# Designing a minibinder against a PH domain-containing protein from Hirschia

A methionine in a loop of the target is the landmark of this binding site. Together with nearby leucines, a valine and a tyrosine, it forms a nonpolar patch bordered by aspartates. The target is a PH domain-containing protein from Hirschia, possibly a single domain of it, and the binder is a helical miniprotein of 65 residues. All structures and binding effects here come from computation, and none is an experimental result.

Target sequence: MPKADMELDRWLKGLTQIIGEVLWRDWDPMDINEDPTSIDVYDPLVPGILRLLLNDAEPSEVADHLWKLEEEDLKLSVSQADTVDAANMLVNETHIYMDEHPQPNTYK

Starting binder sequence: KRRERRQEALVRFLELILRMAGARGPKAQEIAREAAKAIAEARDDPRSLFVLIRAFIEKIERAQQ

The methionine is target Met30, and at the start it meets Ala9, Leu10 and Phe13 of the binder's first helix. The binder's third helix lies along target Thr37 to Pro44. Binder Arg2, Arg19 and Arg54 form salt bridges with target Asp31, Asp73 and Asp40, respectively. Each step introduces mutations into the template, the best design so far, and is judged against it.

## 1. Phe13Leu

Phe13Leu, in the binder's first helix, decreases predicted affinity. The phenylalanine ring touches target Met30, Val41, Tyr42, Leu45 and Leu74, whereas leucine no longer reaches Val41 or Tyr42. The salt bridge from binder Arg2 to target Asp31 also disappears. Leucine is suitably nonpolar but probably too small to fill this pocket, and Phe13 stays.

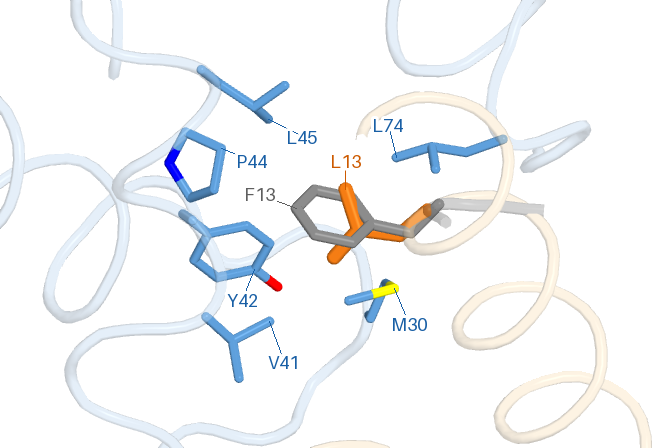
Phe13Leu, with the old side chain in gray, the new one in orange, and target residues including Met30, Val41 and Tyr42 in blue. In every panel, a dashed line is a polar contact in that particular model; the description keeps to bonds found in a majority of the models.

## 2. Phe13Tyr and Arg47Lys

Together, Phe13Tyr and Arg47Lys leave predicted affinity about the same. Tyrosine keeps most of the ring's contacts, losing target Tyr42 but hydrogen bonding to the backbone of target Val41. In the third helix, binder residue 47 shifts from target Thr37 to Asp35. The mutations may each be neutral or may cancel, and neither is kept.

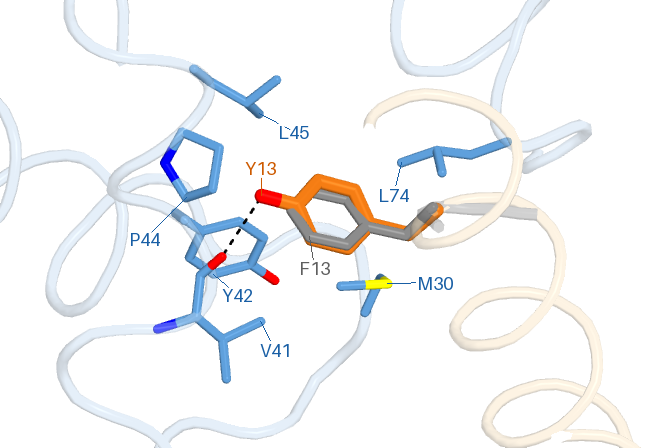
Phe13Tyr among target Met30, Val41, Tyr42, Pro44, Leu45 and Leu74.

## 3. Pro46Ala

The predicted effect of Pro46Ala is neutral. Neither residue makes a lasting contact with the target. Proline is usually tolerated near the beginning of a helix, as here in the binder's third, so alanine may have little to improve. The template is unchanged.

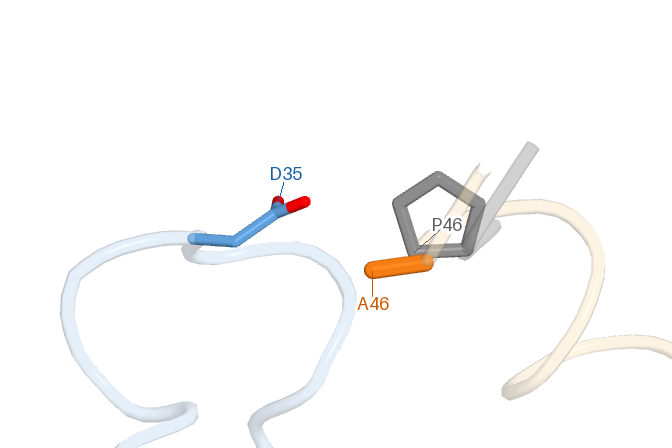
Pro46Ala, shown with target Asp35.

## 4. Phe50Ile

With Phe50Ile, in the third helix, predicted affinity increases. Phenylalanine rests against target Ser38 and Val41; isoleucine keeps Ser38 and exchanges Val41 for Ile32, in the same loop as Met30. The compact, branched side chain plausibly fits better beside this loop than a flat ring does. Ile50 enters the template.

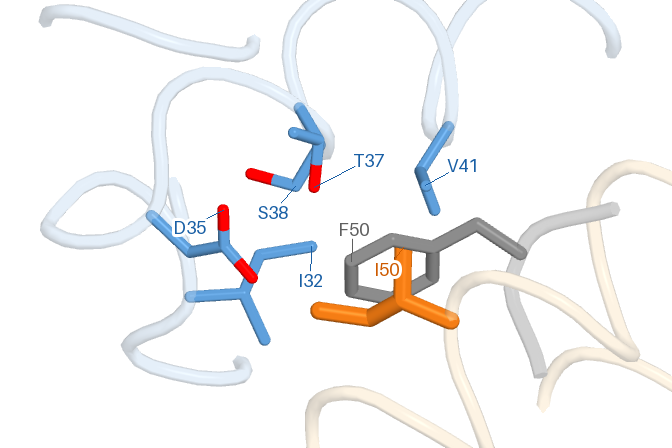
Phe50Ile beside target Ile32, Ser38 and Val41.

## 5. Phe13Arg

Phe13Arg has a strongly negative predicted effect. The binder can no longer be placed reliably on the target, so there are no trustworthy new contacts to compare. The likely cause is that a charged group replaces a ring surrounded by largely nonpolar target side chains, and burying a charge without a partner is costly. The mutation is discarded.

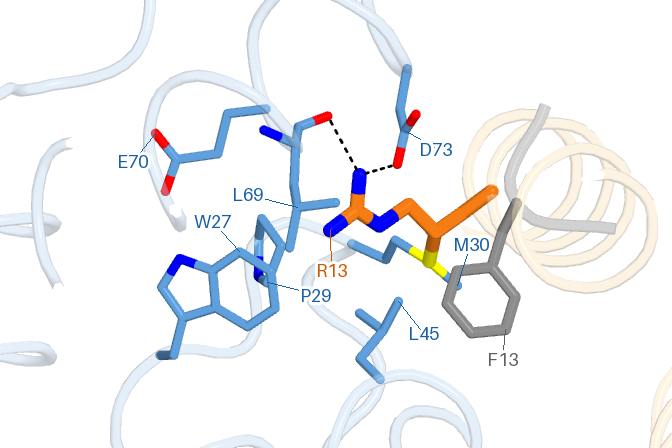
Phe13Arg, drawn with target residues including Trp27, Met30, Leu45 and Asp73.

## 6. Arg6Tyr

Predicted affinity hardly moves with Arg6Tyr, in the first helix. In the current template, the arginine forms salt bridges with target Asp31 and Glu34, while tyrosine only brushes target Met30 and Ile32. These salt bridges apparently contribute little, perhaps because water competes for the charges. Arg6 remains.

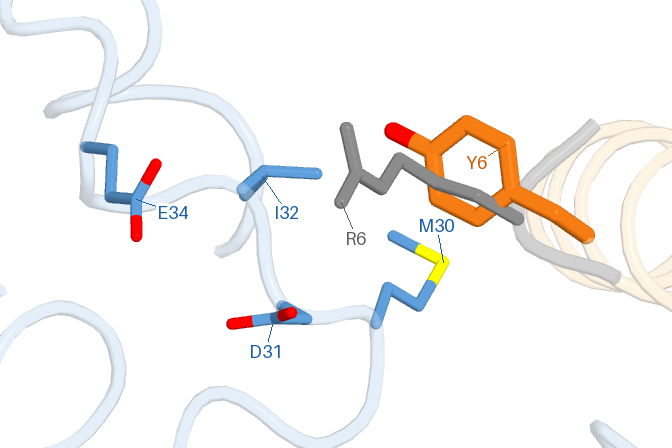
Arg6Tyr next to target Met30, Asp31, Ile32 and Glu34.

## 7. Ala9Phe

For Ala9Phe, also in the first helix, the predicted effect is negative. The ring touches target Met30 and Leu76, just as alanine does, while binder Ile50 loses its contact with target Ile32. A methyl group may be all that fits comfortably here, with extra bulk nudging the binder out of position. Ala9 is retained.

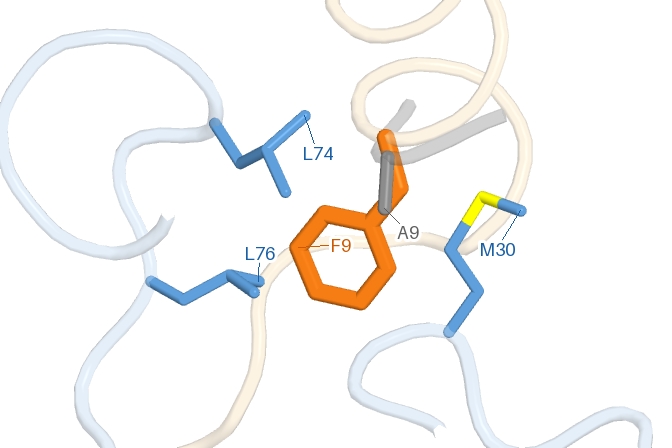
Ala9Phe with target Met30, Leu74 and Leu76.

## 8. Arg12Glu, Arg47Ser, Arg54Gln and Ile57Gln

Combining Arg12Glu, Arg47Ser, Arg54Gln and Ile57Gln makes no clear difference to predicted affinity. Binder residue 12 still lies against target Leu74 and Lys75 despite its reversed charge. In the third helix, residues 47 and 54 give up salt bridges to target Asp35 and Asp40, and residue 57 leaves target Pro44. Instead, Gln54 and Gln57 hydrogen bond to the backbones of target Thr37 and Val41, respectively, which may offset the losses. The set is not carried forward.

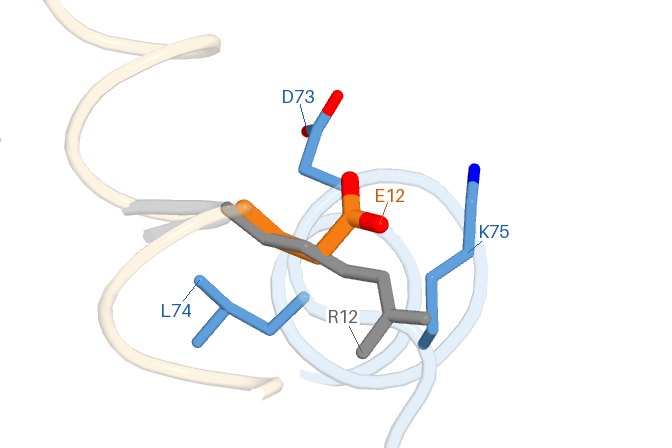
Arg12Glu near target Asp73, Leu74 and Lys75.

## 9. Leu10Arg and Arg47Leu

Leu10Arg with Arg47Leu sharply decreases predicted affinity. Binder Leu10 makes a simple nonpolar contact with target Met30. Arginine keeps that contact, reaches target Ile32 and hydrogen bonds to the backbones of Met30 and Asp31. Meanwhile, binder residue 47 loses its salt bridge to target Asp35, and binder Ile50 separates from target Ile32.

Because position 47 changes without evident harm in steps 2 and 8, a partly buried charge at position 10 is the likelier cause, although it is not isolated. New hydrogen bonds need not mean a better design, and both mutations are dropped.

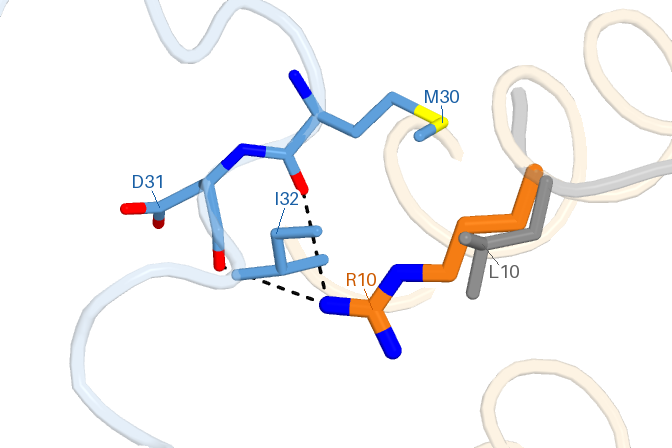
Leu10Arg alongside target Met30, Asp31 and Ile32.

## 10. Val11Ile and Phe13Tyr

The predicted effect of Val11Ile with Phe13Tyr is positive. Tyrosine preserves all the contacts of phenylalanine, including target Tyr42, and adds a hydrogen bond to the backbone of target Val41. Binder residue 11 has no stable target contact in either form.

A ring that fills the pocket and also satisfies a backbone group is an attractive explanation. However, the same hydrogen bond appears in step 2 without a gain, so Ile11 or the different surrounding sequence may matter too. Both mutations join the template.

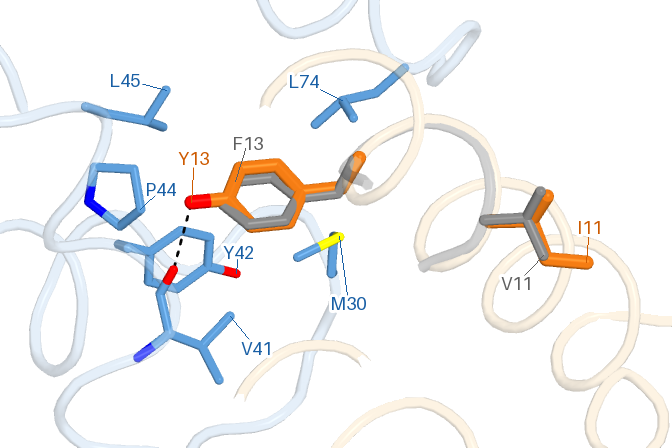
Phe13Tyr and Val11Ile, with target residues including Met30, Val41, Tyr42 and Leu74.

## 11. Arg12Lys, Tyr13Gly, Arg19Gly and Ile53Lys

Arg12Lys, Tyr13Gly, Arg19Gly and Ile53Lys together cause a large decrease in predicted affinity. No dependable bound arrangement emerges. The glycines remove the pocket-filling ring and the salt bridge to target Asp73, and may destabilize the first helix. Lys53 puts a charge where isoleucine grazes target Val41, while Lys12 is a conservative change. Loss of the ring is a reasonable suspect, but the causes cannot be separated. The template stands.

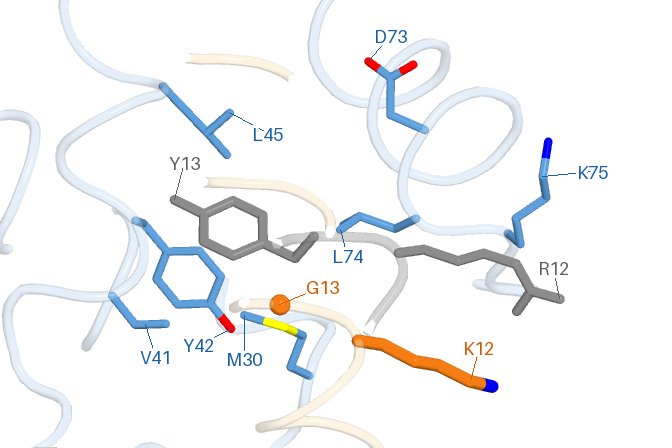
Tyr13Gly and Arg12Lys, with target residues including Met30, Val41, Leu74 and Lys75.

## 12. Arg12Asn

Arg12Asn leaves predicted affinity essentially level. Arginine lies against target Leu74 and Lys75; the shorter asparagine retains only Leu74 and hydrogen bonds to its backbone. Binder Tyr13 also loses touch with target Tyr42. As in step 8, position 12 seems tolerant of different polar side chains. Arg12 stays.

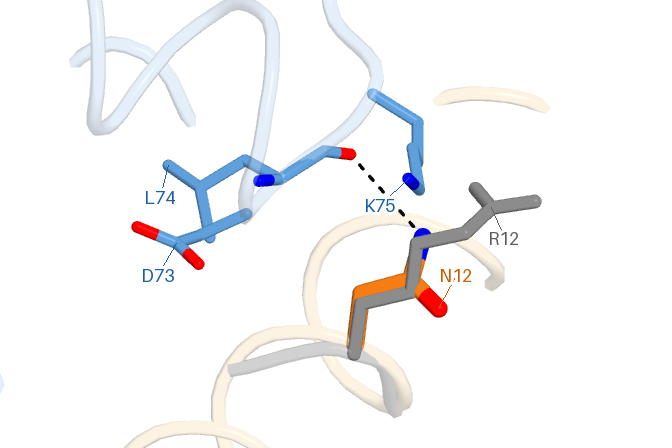
Arg12Asn beside target Asp73, Leu74 and Lys75.

## 13. Ile57Met

Ile57Met, in the third helix, has no appreciable predicted effect. Isoleucine touches target Val41 and Pro44, and the longer, more flexible methionine extends to Asp40 as well. The wider reach brings no evident benefit in this template, which keeps Ile57.

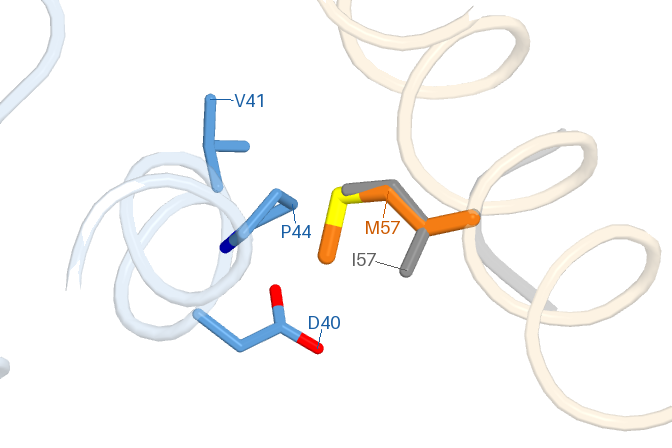
Ile57Met with target Asp40, Val41 and Pro44.

## 14. Arg12Asn, Leu14Gly, Glu41Asp and Arg54Lys

With Arg12Asn, Leu14Gly, Glu41Asp and Arg54Lys, the predicted effect is strongly negative. Asn12 behaves as in step 12, and Lys54 reproduces arginine's contacts with target Thr37, Asp40 and Val41. Binder residues 14 and 41 have no lasting target contact before or after. Elsewhere, binder Arg6 loses target Asp31, and binder Ile57 loses target Val41.

These small shifts hardly explain so large a drop. One inference is that Leu14Gly weakens the binder's own fold, placing a flexible glycine in the helix directly beside Tyr13, though Glu41Asp in the second helix could contribute. None of the mutations is kept.

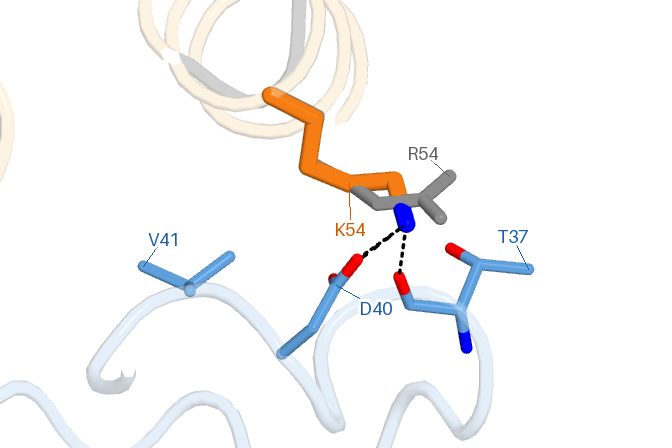
Arg54Lys, one mutation of this set, with target Thr37, Asp40 and Val41.

## 15. Arg54Lys

On its own, Arg54Lys is neutral for predicted affinity. Lysine maintains the salt bridge to target Asp40 and the hydrogen bond to the backbone of target Thr37. It loses target Val41, and binder Arg6 loses target Asp31. Either positive side chain seems adequate, which suggests that the drop in step 14 arises elsewhere. The template is unchanged.

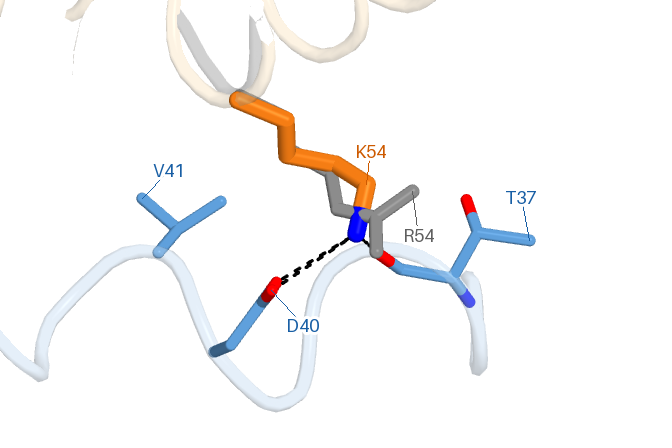
Arg54Lys near target Thr37, Asp40 and Val41.

## 16. Gly25Asn, Gln29Arg, Arg54Lys and Ala55Arg

Gly25Asn, Gln29Arg, Arg54Lys and Ala55Arg jointly increase predicted affinity. Lys54 behaves as in step 15. Binder residues 25 in a loop, 29 in the second helix and 55 in the third make no persistent target contact, and binder Arg6 stops touching target Met30 and Asp31.

The contacts do not account for the gain. Added positive charge might favor the acidic target at a distance, or the binder's fold might adjust. The whole set passes into the template.

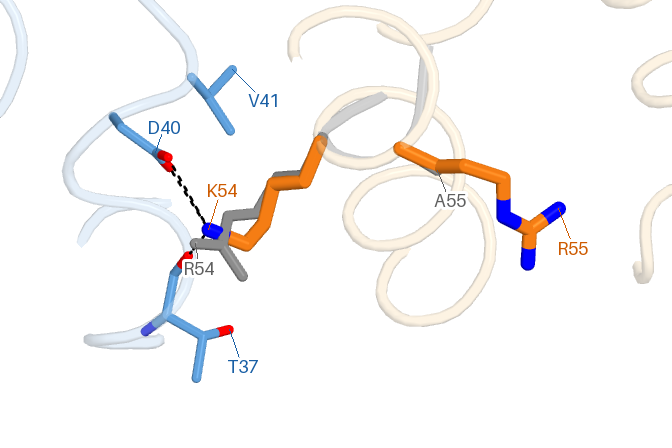
Arg54Lys and Ala55Arg, with target Thr37, Asp40 and Val41.

## 17. Ile57Met

Ile57Met, applied to the current template, has a positive predicted effect. As in step 13, methionine adds target Asp40 to the contacts with Val41 and Pro44. This time binder Arg6 also regains target Met30 and Asp31, and binder Lys54 meets target Val41 as binder Ile53 leaves it. The same mutation is neutral in the earlier template, so its value seems to depend on how the rest of the binder settles. Met57 is kept.

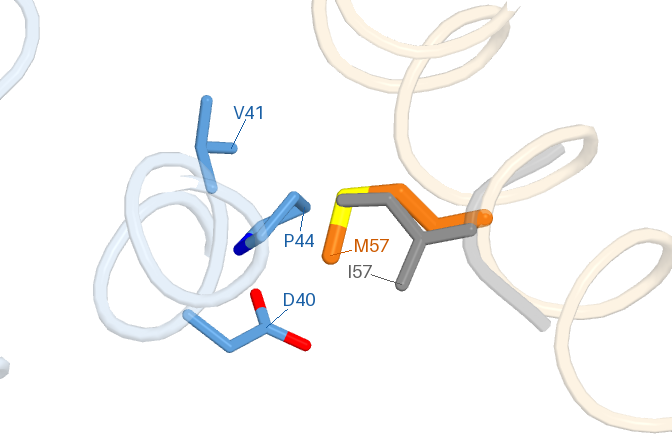
Ile57Met beside target Asp40, Val41 and Pro44.

## The resulting design

The design from step 17 is the best overall, with predicted affinity far above that of the start. It carries Val11Ile, Phe13Tyr, Gly25Asn, Gln29Arg, Phe50Ile, Arg54Lys, Ala55Arg and Ile57Met.

Final binder sequence: KRRERRQEALIRYLELILRMAGARNPKAREIAREAAKAIAEARDDPRSLIVLIKRFMEKIERAQQ

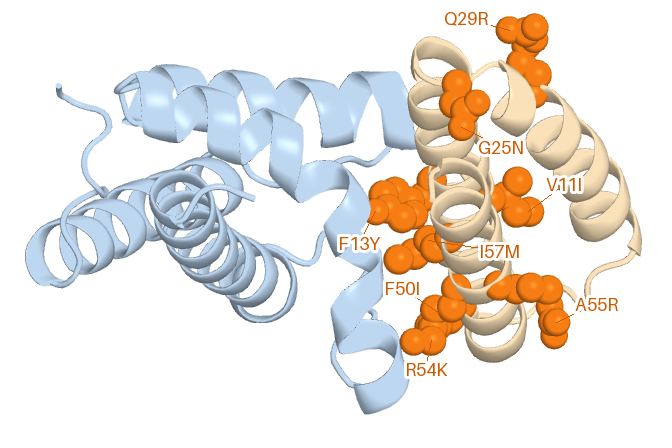
The final complex, with the target in pale blue, the binder in pale orange and side chains that differ from the start as orange spheres.

## What this target wants from a binder

The predictions favor an aromatic ring at binder position 13, seated among target Met30, Val41, Tyr42, Leu45 and Leu74; tyrosine also offers a hydrogen bond to the Val41 backbone. Against target Met30, they favor a small residue at position 9 and probably a nonpolar one at 10. On the third helix, they prefer isoleucine at 50, toward target Ile32, and in the final sequence context methionine at 57, over target Val41 and Pro44.

The polar rim appears more forgiving. Binder Arg19 and Lys54 pair with target Asp73 and Asp40, but positions 6, 12, 47 and 54 accept other side chains with little predicted change. The predictions argue against shrinking or charging position 13 and against bulk at 9. Less directly, they also disfavor a charge at 10 and glycine within the first helix, even at a position that does not touch the target.